Researcher: The target is a mismatch-specific DNA glycosylase from Alphaproteobacteria. How does the starting minibinder sit on it?

Target: MKPVLDDLLRPGLKLVVCGTAAGPRSARIGAYYAGPGNKFWDTLHAVGLTPHRIAPEDWRSLDAFGIGFTDMAKAHSGLDRDLPPGAFDAPRLKTVIQEHRPSFLAFNGKTAAKAYFGRKVVDYGRQDETIGHTVVWILPSTSGAASGAWSIQPWQSMAAALAAGS

Starting binder: MEEAKKALKEVVLEAVEKGLSKDKLAKKIKKVIKKYKVDKALAEEMLMTILGQYEEYKKKGTEEARKAFVKFAEKAIDAYI

The predicted pose of the binder on its target:
């Protein structure tokens, strides 16, 4: 099966970011978080995880900063509400995180996290549950199509925690 | 698709000029999407993105927010269409 977007994974990453699925524009151009209004790339820079704003098309270069990507659904694209229930693959995510052992896994948005944990309600921030030694975070979605109020603070908290552990 | 972009940009300008409700703006955008047969998935993402920024603009209510919304919406239309 060919994924909509390839994973960016290797052993020793500091951070892996996991969303639900590639949005329509991201899928069209083949780049993570590429929709207009997506705050992801500005946010990485603003919280100090990258030294400048990286264009979505250069997403593979995040490897140099110890940052990788995956999604809960690799075979589908679309808005969260348009994804079929069977699109999300929590066992696959758990397996790839156990294999690559990043310091942090951050869910970009509650929908991905709810699908992973099998829960109706989750809270932003660092989670008590880990995947092996990998610390899990749930962060506000960066999507411009997201319905909830945006706050950069949970992203800032995660970045600060990551820096403190280095 | 230049006609679709022009029509969408005109709808955005009308919305801020007349103070259209979010629902009215959504209906006008959907009508253009249907008329020009814009790709459904891209159009839906565009619509939700524009509506989100429209709500933020209306909460602020300033001239600066209006200009920022129009600039953003036109950029989004160009990117999605």
């Amino acid at each position: 099966m060919k994924p909509v977007l390839d994973d960016l994974l290797r052993p020793g990453l500091k951070l892996v970011v996991c969303g639900t699925a590639a949005g329509p524009r991201s899928a069209r151009i083949g780049a993570y978080y590429a929709g207009p209004g997506n705050k992801f790339w500005d946010t990485l820079h603003a919280v100090g995880l990258t030294p400048h704003r990286i264009a979505p098309e250069d997403w593979r270069s995040l490897d140099a900063f110890g940052i990788g990507f995956t999604d809960m659904a690799k075979a589908h694209s679309g808005l969260d509400r348009d994804l079929p229930p069977g699109a999300f693959d929590a066992p696959r995510l758990k397996t790839v995180i156990q294999e690559h052992r990043p310091s942090f896994l951050a869910f970009n948005g509650k929908t991905a996290a709810k699908a992973y944990f099998g829960r109706k309600v989750v809270d932003y921030g660092r989670q008590d549950e880990t995947i092996g030694h990998t610390v899990v975070w749930i962060l506000p979605s960066t999507s411009g199509a997201a319905s909830g109020a945006w706050s950069i603070q949970p992203w800032q908290s995660m970045a600060a925690a990551l820096a403190a552990g280095s | 698709m230049e006609e679709a972009k022009k029509a969408l940009k005109e709808v955005v300008l009308e919305a801020v000029e007349k103070g259209l409700s979010k629902d009215k703006l959504a209906k006008k955008i959907k009508k253009v999407i249907k008329k020009y047969k814009v790709d459904k998935a891209l159009a839906e993402e565009m619509l939700m993105t524009i509506l989100g920024q429209y709500e933020e603009y209306k909460k602020k209510g300033t001239e600066e927010a209006r200009k920022a919304f129009v600039k953003f919406a036109e950029k989004a239309i160009d990117a999605y269409i």

Modeller: Every structure and binding outcome here is computed, not measured. The binder's third helix lies against the target's P24, R25, R28, L79, R81, G144 and A145. Its fourth helix meets the target's R25, P36 and G37.

Researcher: Take the binder edits E45D and A76G. E45 rests against the target's P24 and L79 and hydrogen-bonds to its R25 backbone, while A76 grazes its P36. What is the consequence for binding?

Modeller: Greatly reduced predicted binding, with no reliable placement on the target. Aspartate may be too short to reach that backbone, and glycine may loosen the helix.

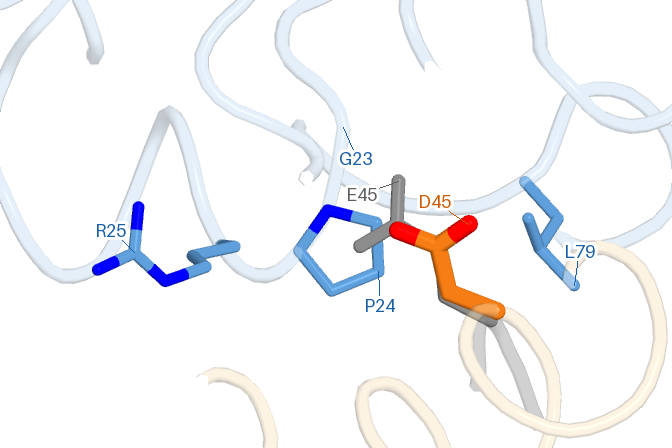
E45D near the target's P24, R25 and L79, with the old side chain gray, the new one orange and target residues blue. Only one of the repeated predictions is pictured each time, with dashes for its possible hydrogen bonds; a bond that most other predictions lack is treated as absent in the text.

Researcher: A76 skims the target's P36, and A79 touches R25 and P36, with a backbone hydrogen bond to R25. With only A76L and A79T, would binding stay the same?

Modeller: No, it is predicted to decrease. L76 gains contact with P36, but T79 loses the hydrogen bond, perhaps because its branched side chain shifts the helix.

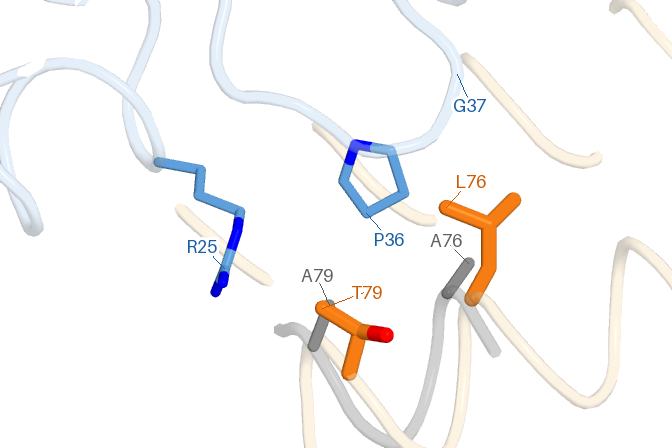
A79T and A76L beside the target's R25, P36 and G37.

Researcher: Will E44Y, T49A and A79Q engage the target more strongly? E44 touches the target's L79 and forms a salt bridge with R81, near the like-charged D82. T49 meets G144, and A79 bonds to R25.

Modeller: No, far less strongly in the prediction. The salt bridge and A79's hydrogen bond disappear, and the binder's M48 leaves the target's A145. A49 and E45 now touch P36, suggesting that the binder has shifted.

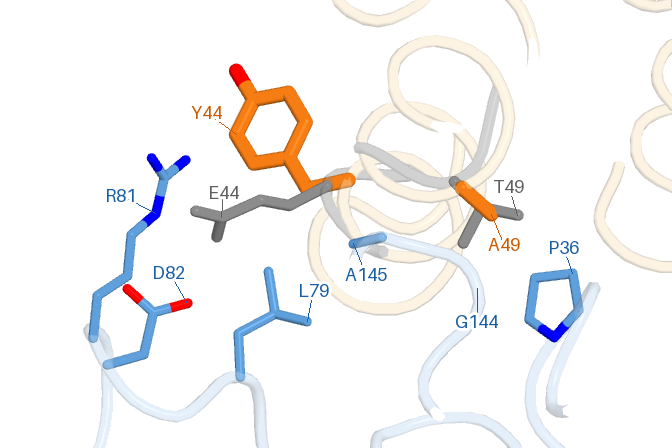
E44Y and T49A with the target's P36, L79, R81 and G144.

Researcher: What happens with D39Y and E45Q? D39 is a loop residue without lasting target contact, and E45 bonds to the target's R25 backbone.

Modeller: Predicted binding drops sharply, and the pose becomes uncertain. Glutamine keeps the length but lacks the charge, which may matter for accepting that bond. D39Y could also contribute.

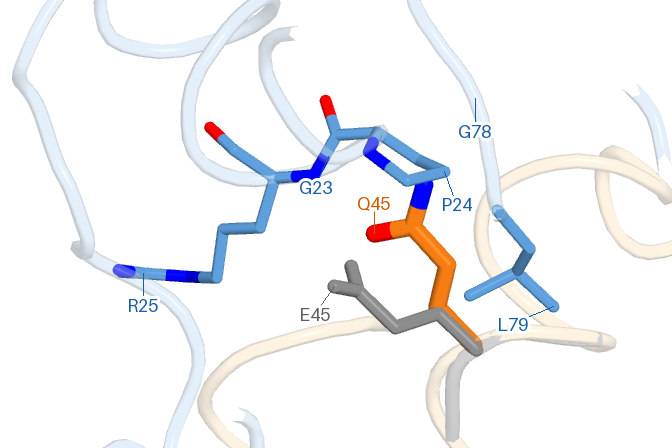
E45Q, laid onto the earlier design's pose, near the target's P24, R25 and L79.

Researcher: Pair E45Q with Y80D, where the tyrosine lies against the target's R25 and P36. Does this variant hold on as well?

Modeller: No, it is expected to hold far less well, and has no dependable pose. Besides losing E45's charge, it removes a ring that probably suits the flat proline surface.

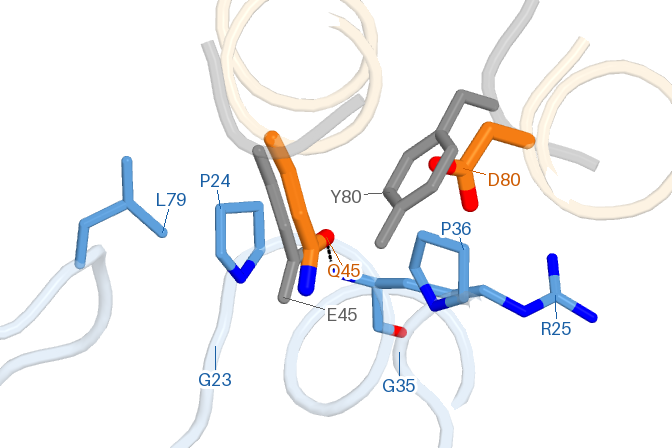
E45Q and Y80D near the target's P24, R25, P36 and L79.

Researcher: Sum up L42V, F72L and Y80N. L42 contacts the target's P24, R25 and R28, F72 covers P36 and G37, and Y80 meets R25 and P36.

Modeller: Much weaker predicted binding, with no convincing arrangement. All three side chains shrink, plausibly stripping away nonpolar contact, though their effects can't be separated.

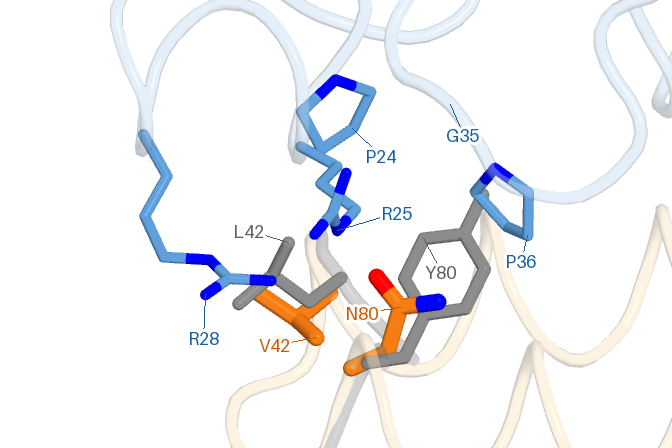
Y80N and L42V by the target's P24, R25, R28 and P36.

Researcher: If A76S and Y80F, both beside the target's P36, were the only differences, would binding be unchanged?

Modeller: Yes, it is predicted to stay about the same. S76 still grazes P36, while F80 keeps the R25 and P36 contacts and adds a backbone hydrogen bond to R28. The tyrosine hydroxyl seems dispensable.

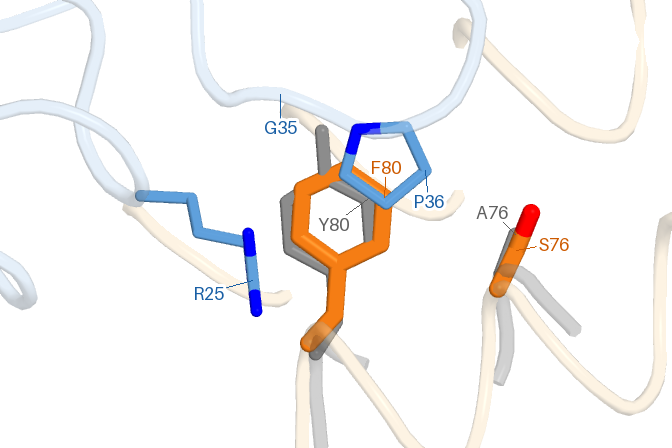
Y80F and A76S beside the target's R25, G35 and P36.

Researcher: Will L42Y and A76R strengthen the hold? L42 nestles against the target's P24, R25 and R28, and A76 brushes P36.

Modeller: No, the modelled hold is far weaker, and no trustworthy pose emerges. Either bulky replacement could crowd the interface.

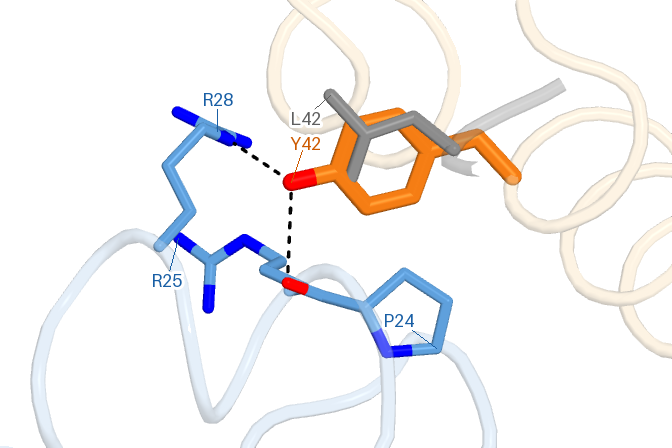
L42Y with the target's P24, R25 and R28.

Researcher: What happens with D23K, M48L and T49V? D23 makes no lasting contact, M48 touches the target's A145, and T49 its G144.

Modeller: Predicted binding goes up, and this variant becomes the current lead. L48 reaches L79 as well as A145, and V49 touches both G144 and A145. Valine replaces threonine's hydroxyl with a methyl, which plausibly suits this nonpolar patch. K23 stays off the interface, and no single edit can be credited.

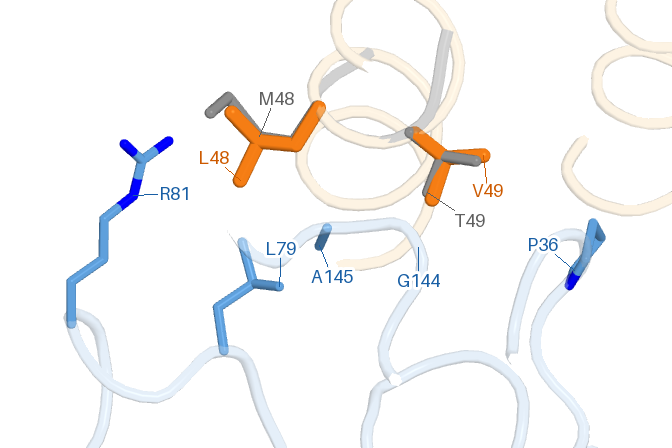
M48L and T49V with the target's L79, G144 and A145.

Researcher: Add V38L in a loop and G52A in the third helix, where neither old residue keeps contact with the target. Does it hold on as well?

Modeller: Yes, and it is predicted to hold better, so both edits join the current lead. A52 meets the target's A145, while L48 trades A145 for R81. The added methyl may fill a gap and steady the helix. L38 stays clear of the target, though it could help indirectly.

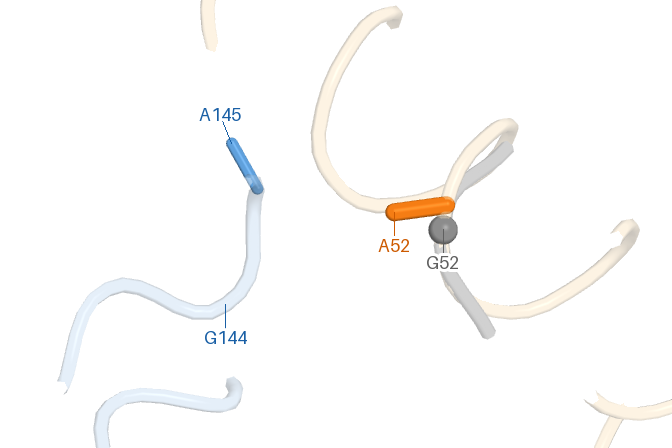
G52A beside the target's G144 and A145.

Researcher: What is the consequence of E45T and Q53H? In the current lead, E45 bonds to the target's R25 backbone and Q53 to its S147.

Modeller: Greatly reduced predicted binding, without a credible pose. Both hydrogen bonds are at risk. Replacing E45 with shorter or neutral residues has accompanied this result each time, though always alongside another edit.

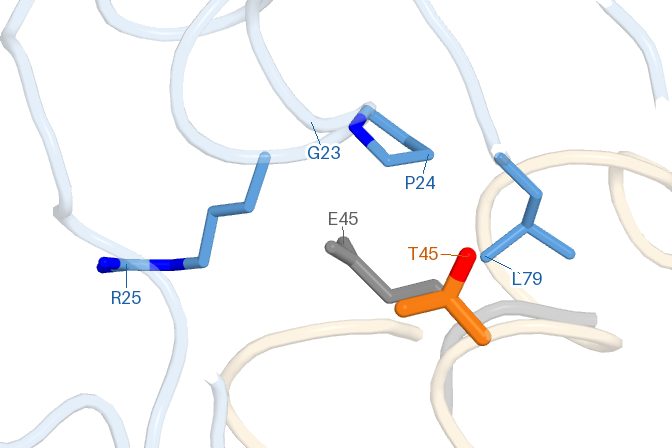
E45T near the target's P24, R25 and L79.

Researcher: E14, K37 and K71 have no lasting target contacts. Would E14K, K37E and K71A leave binding the same?

Modeller: Yes, about the same by prediction. The replacements also stay off the target, which probably explains why these charge changes matter little.

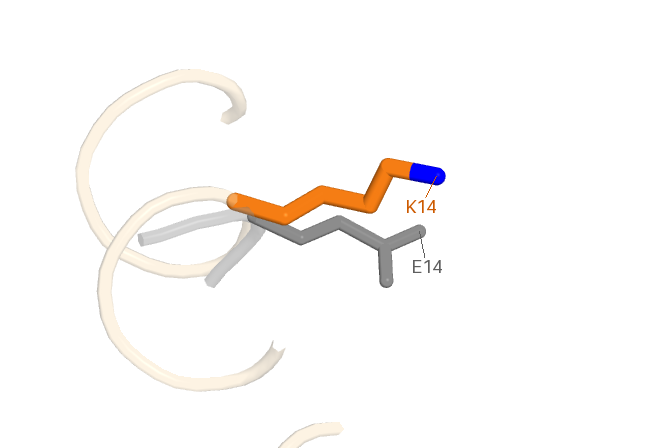
E14K, with no target residue close enough to be drawn.

Researcher: Will A41V, Q53P and F72V bind more strongly? A41 touches the target's P24, Q53 bonds to S147, and F72 covers P36 and G37.

Modeller: No, predicted binding is far weaker. V41 keeps P24, but V72 loses contact and P53 loses the hydrogen bond, probably also distorting the helix. A new salt bridge from the binder's D39 to the target's R28 does not make up for it.

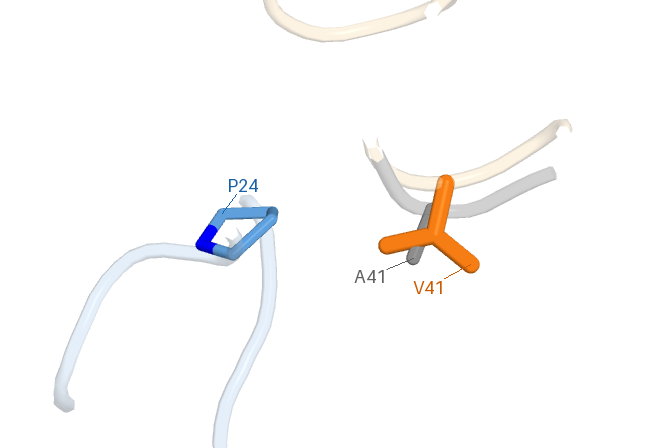
A41V against the target's P24.

Researcher: What happens with E44Y, L48I and E56Q? E44 pairs with the target's R81, L48 touches L79 and R81, and E56 skims S147 and G148.

Modeller: Predicted binding goes down. Q56 settles against S147 and I48 swaps R81 for A145, but Y44 only brushes L79. The lost salt bridge is a likely cost.

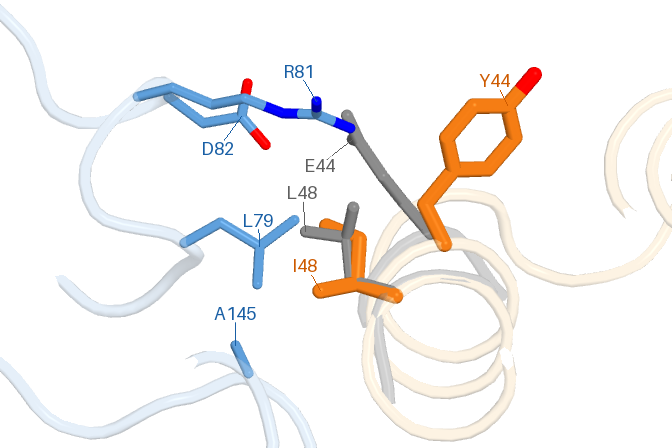
L48I and E44Y with the target's L79, R81, D82 and A145.

Researcher: With A41G, A52G and F72M, does the binder hold on as well? The old residues meet the target's P24, A145 and the P36–G37 pair, respectively.

Modeller: No, it is expected to hold far less well. M72 keeps its contacts, but both glycines only graze the target. Losing two methyls probably loosens both the fit and the helix.

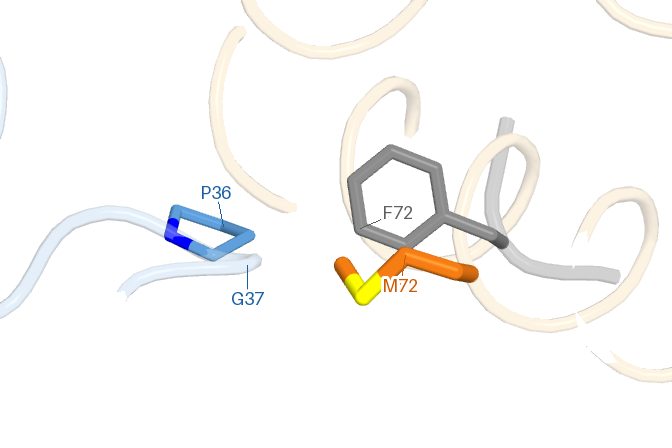
F72M beside the target's P36 and G37.

Researcher: Sum up E44Q, V49F and A52V. E44 pairs with the target's R81, V49 touches G144, and A52 touches A145.

Modeller: Much weaker predicted binding. Q44 loses the salt bridge. F49 and V52 stay against the target, but L48 leaves R81 and F72 leaves P36, so the added bulk may push the binder out of position.

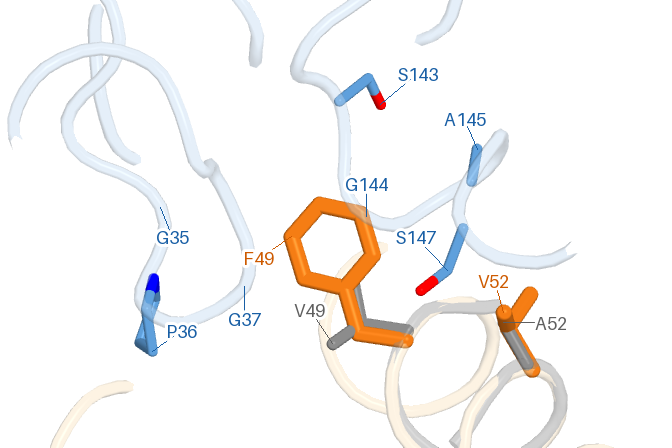
V49F and A52V near the target's P36, G144, A145 and S147.

Researcher: L48 touches the target's L79 and R81, and A76 grazes P36. With only L48M and A76Y, would binding remain the same?

Modeller: No, it is predicted to fall steeply. M48 keeps its contacts and adds A145, and Y76 presses against P36, so the contacts don't explain the drop. Crowding is possible, since every variant with a large residue at 76 fares worse.

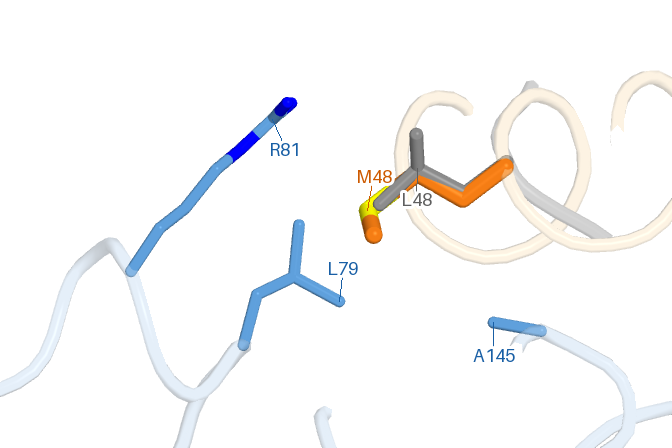
L48M with the target's L79, R81 and A145.

Researcher: Which design comes out best overall?

Modeller: The current lead, carrying D23K, V38L, M48L, T49V and G52A. It has a confidently modelled interface and better predicted binding than the start.

Final binder: MEEAKKALKEVVLEAVEKGLSKKKLAKKIKKVIKKYKLDKALAEEMLLVILAQYEEYKKKGTEEARKAFVKFAEKAIDAYI

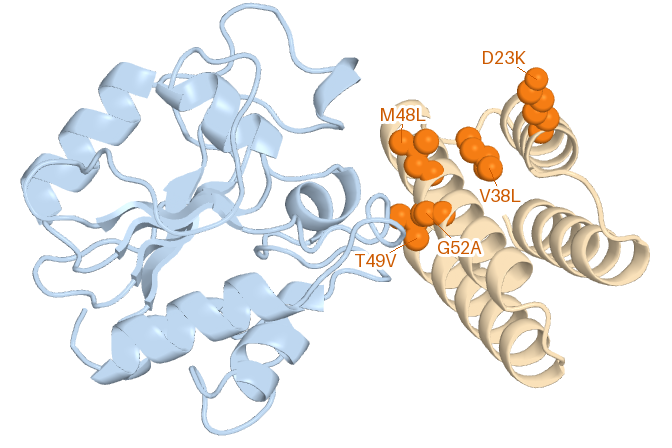
The final complex, with the target pale blue, the binder pale orange and side chains that differ from the start as orange spheres.

Researcher: What does this target want from a binder?

Modeller: Edits come in groups, so these preferences are inferences. The predictions favor glutamate at binder position 45 for the target's R25 backbone, glutamate at 44 for its R81, and glutamine at 53 for its S147.

They also favor closely fitting nonpolar side chains: binder A41 and L42 against the target's P24, L48 against L79 and R81, and V49 and A52 against G144 and A145. Around the target's R25 and P36, they favor F72, tyrosine or phenylalanine at 80, alanine at 79, and alanine or serine at 76.

They disfavor losing either glutamate's charge, putting glycine or proline into the contacting helices, and adding bulk at 42, 49, 76 or 79.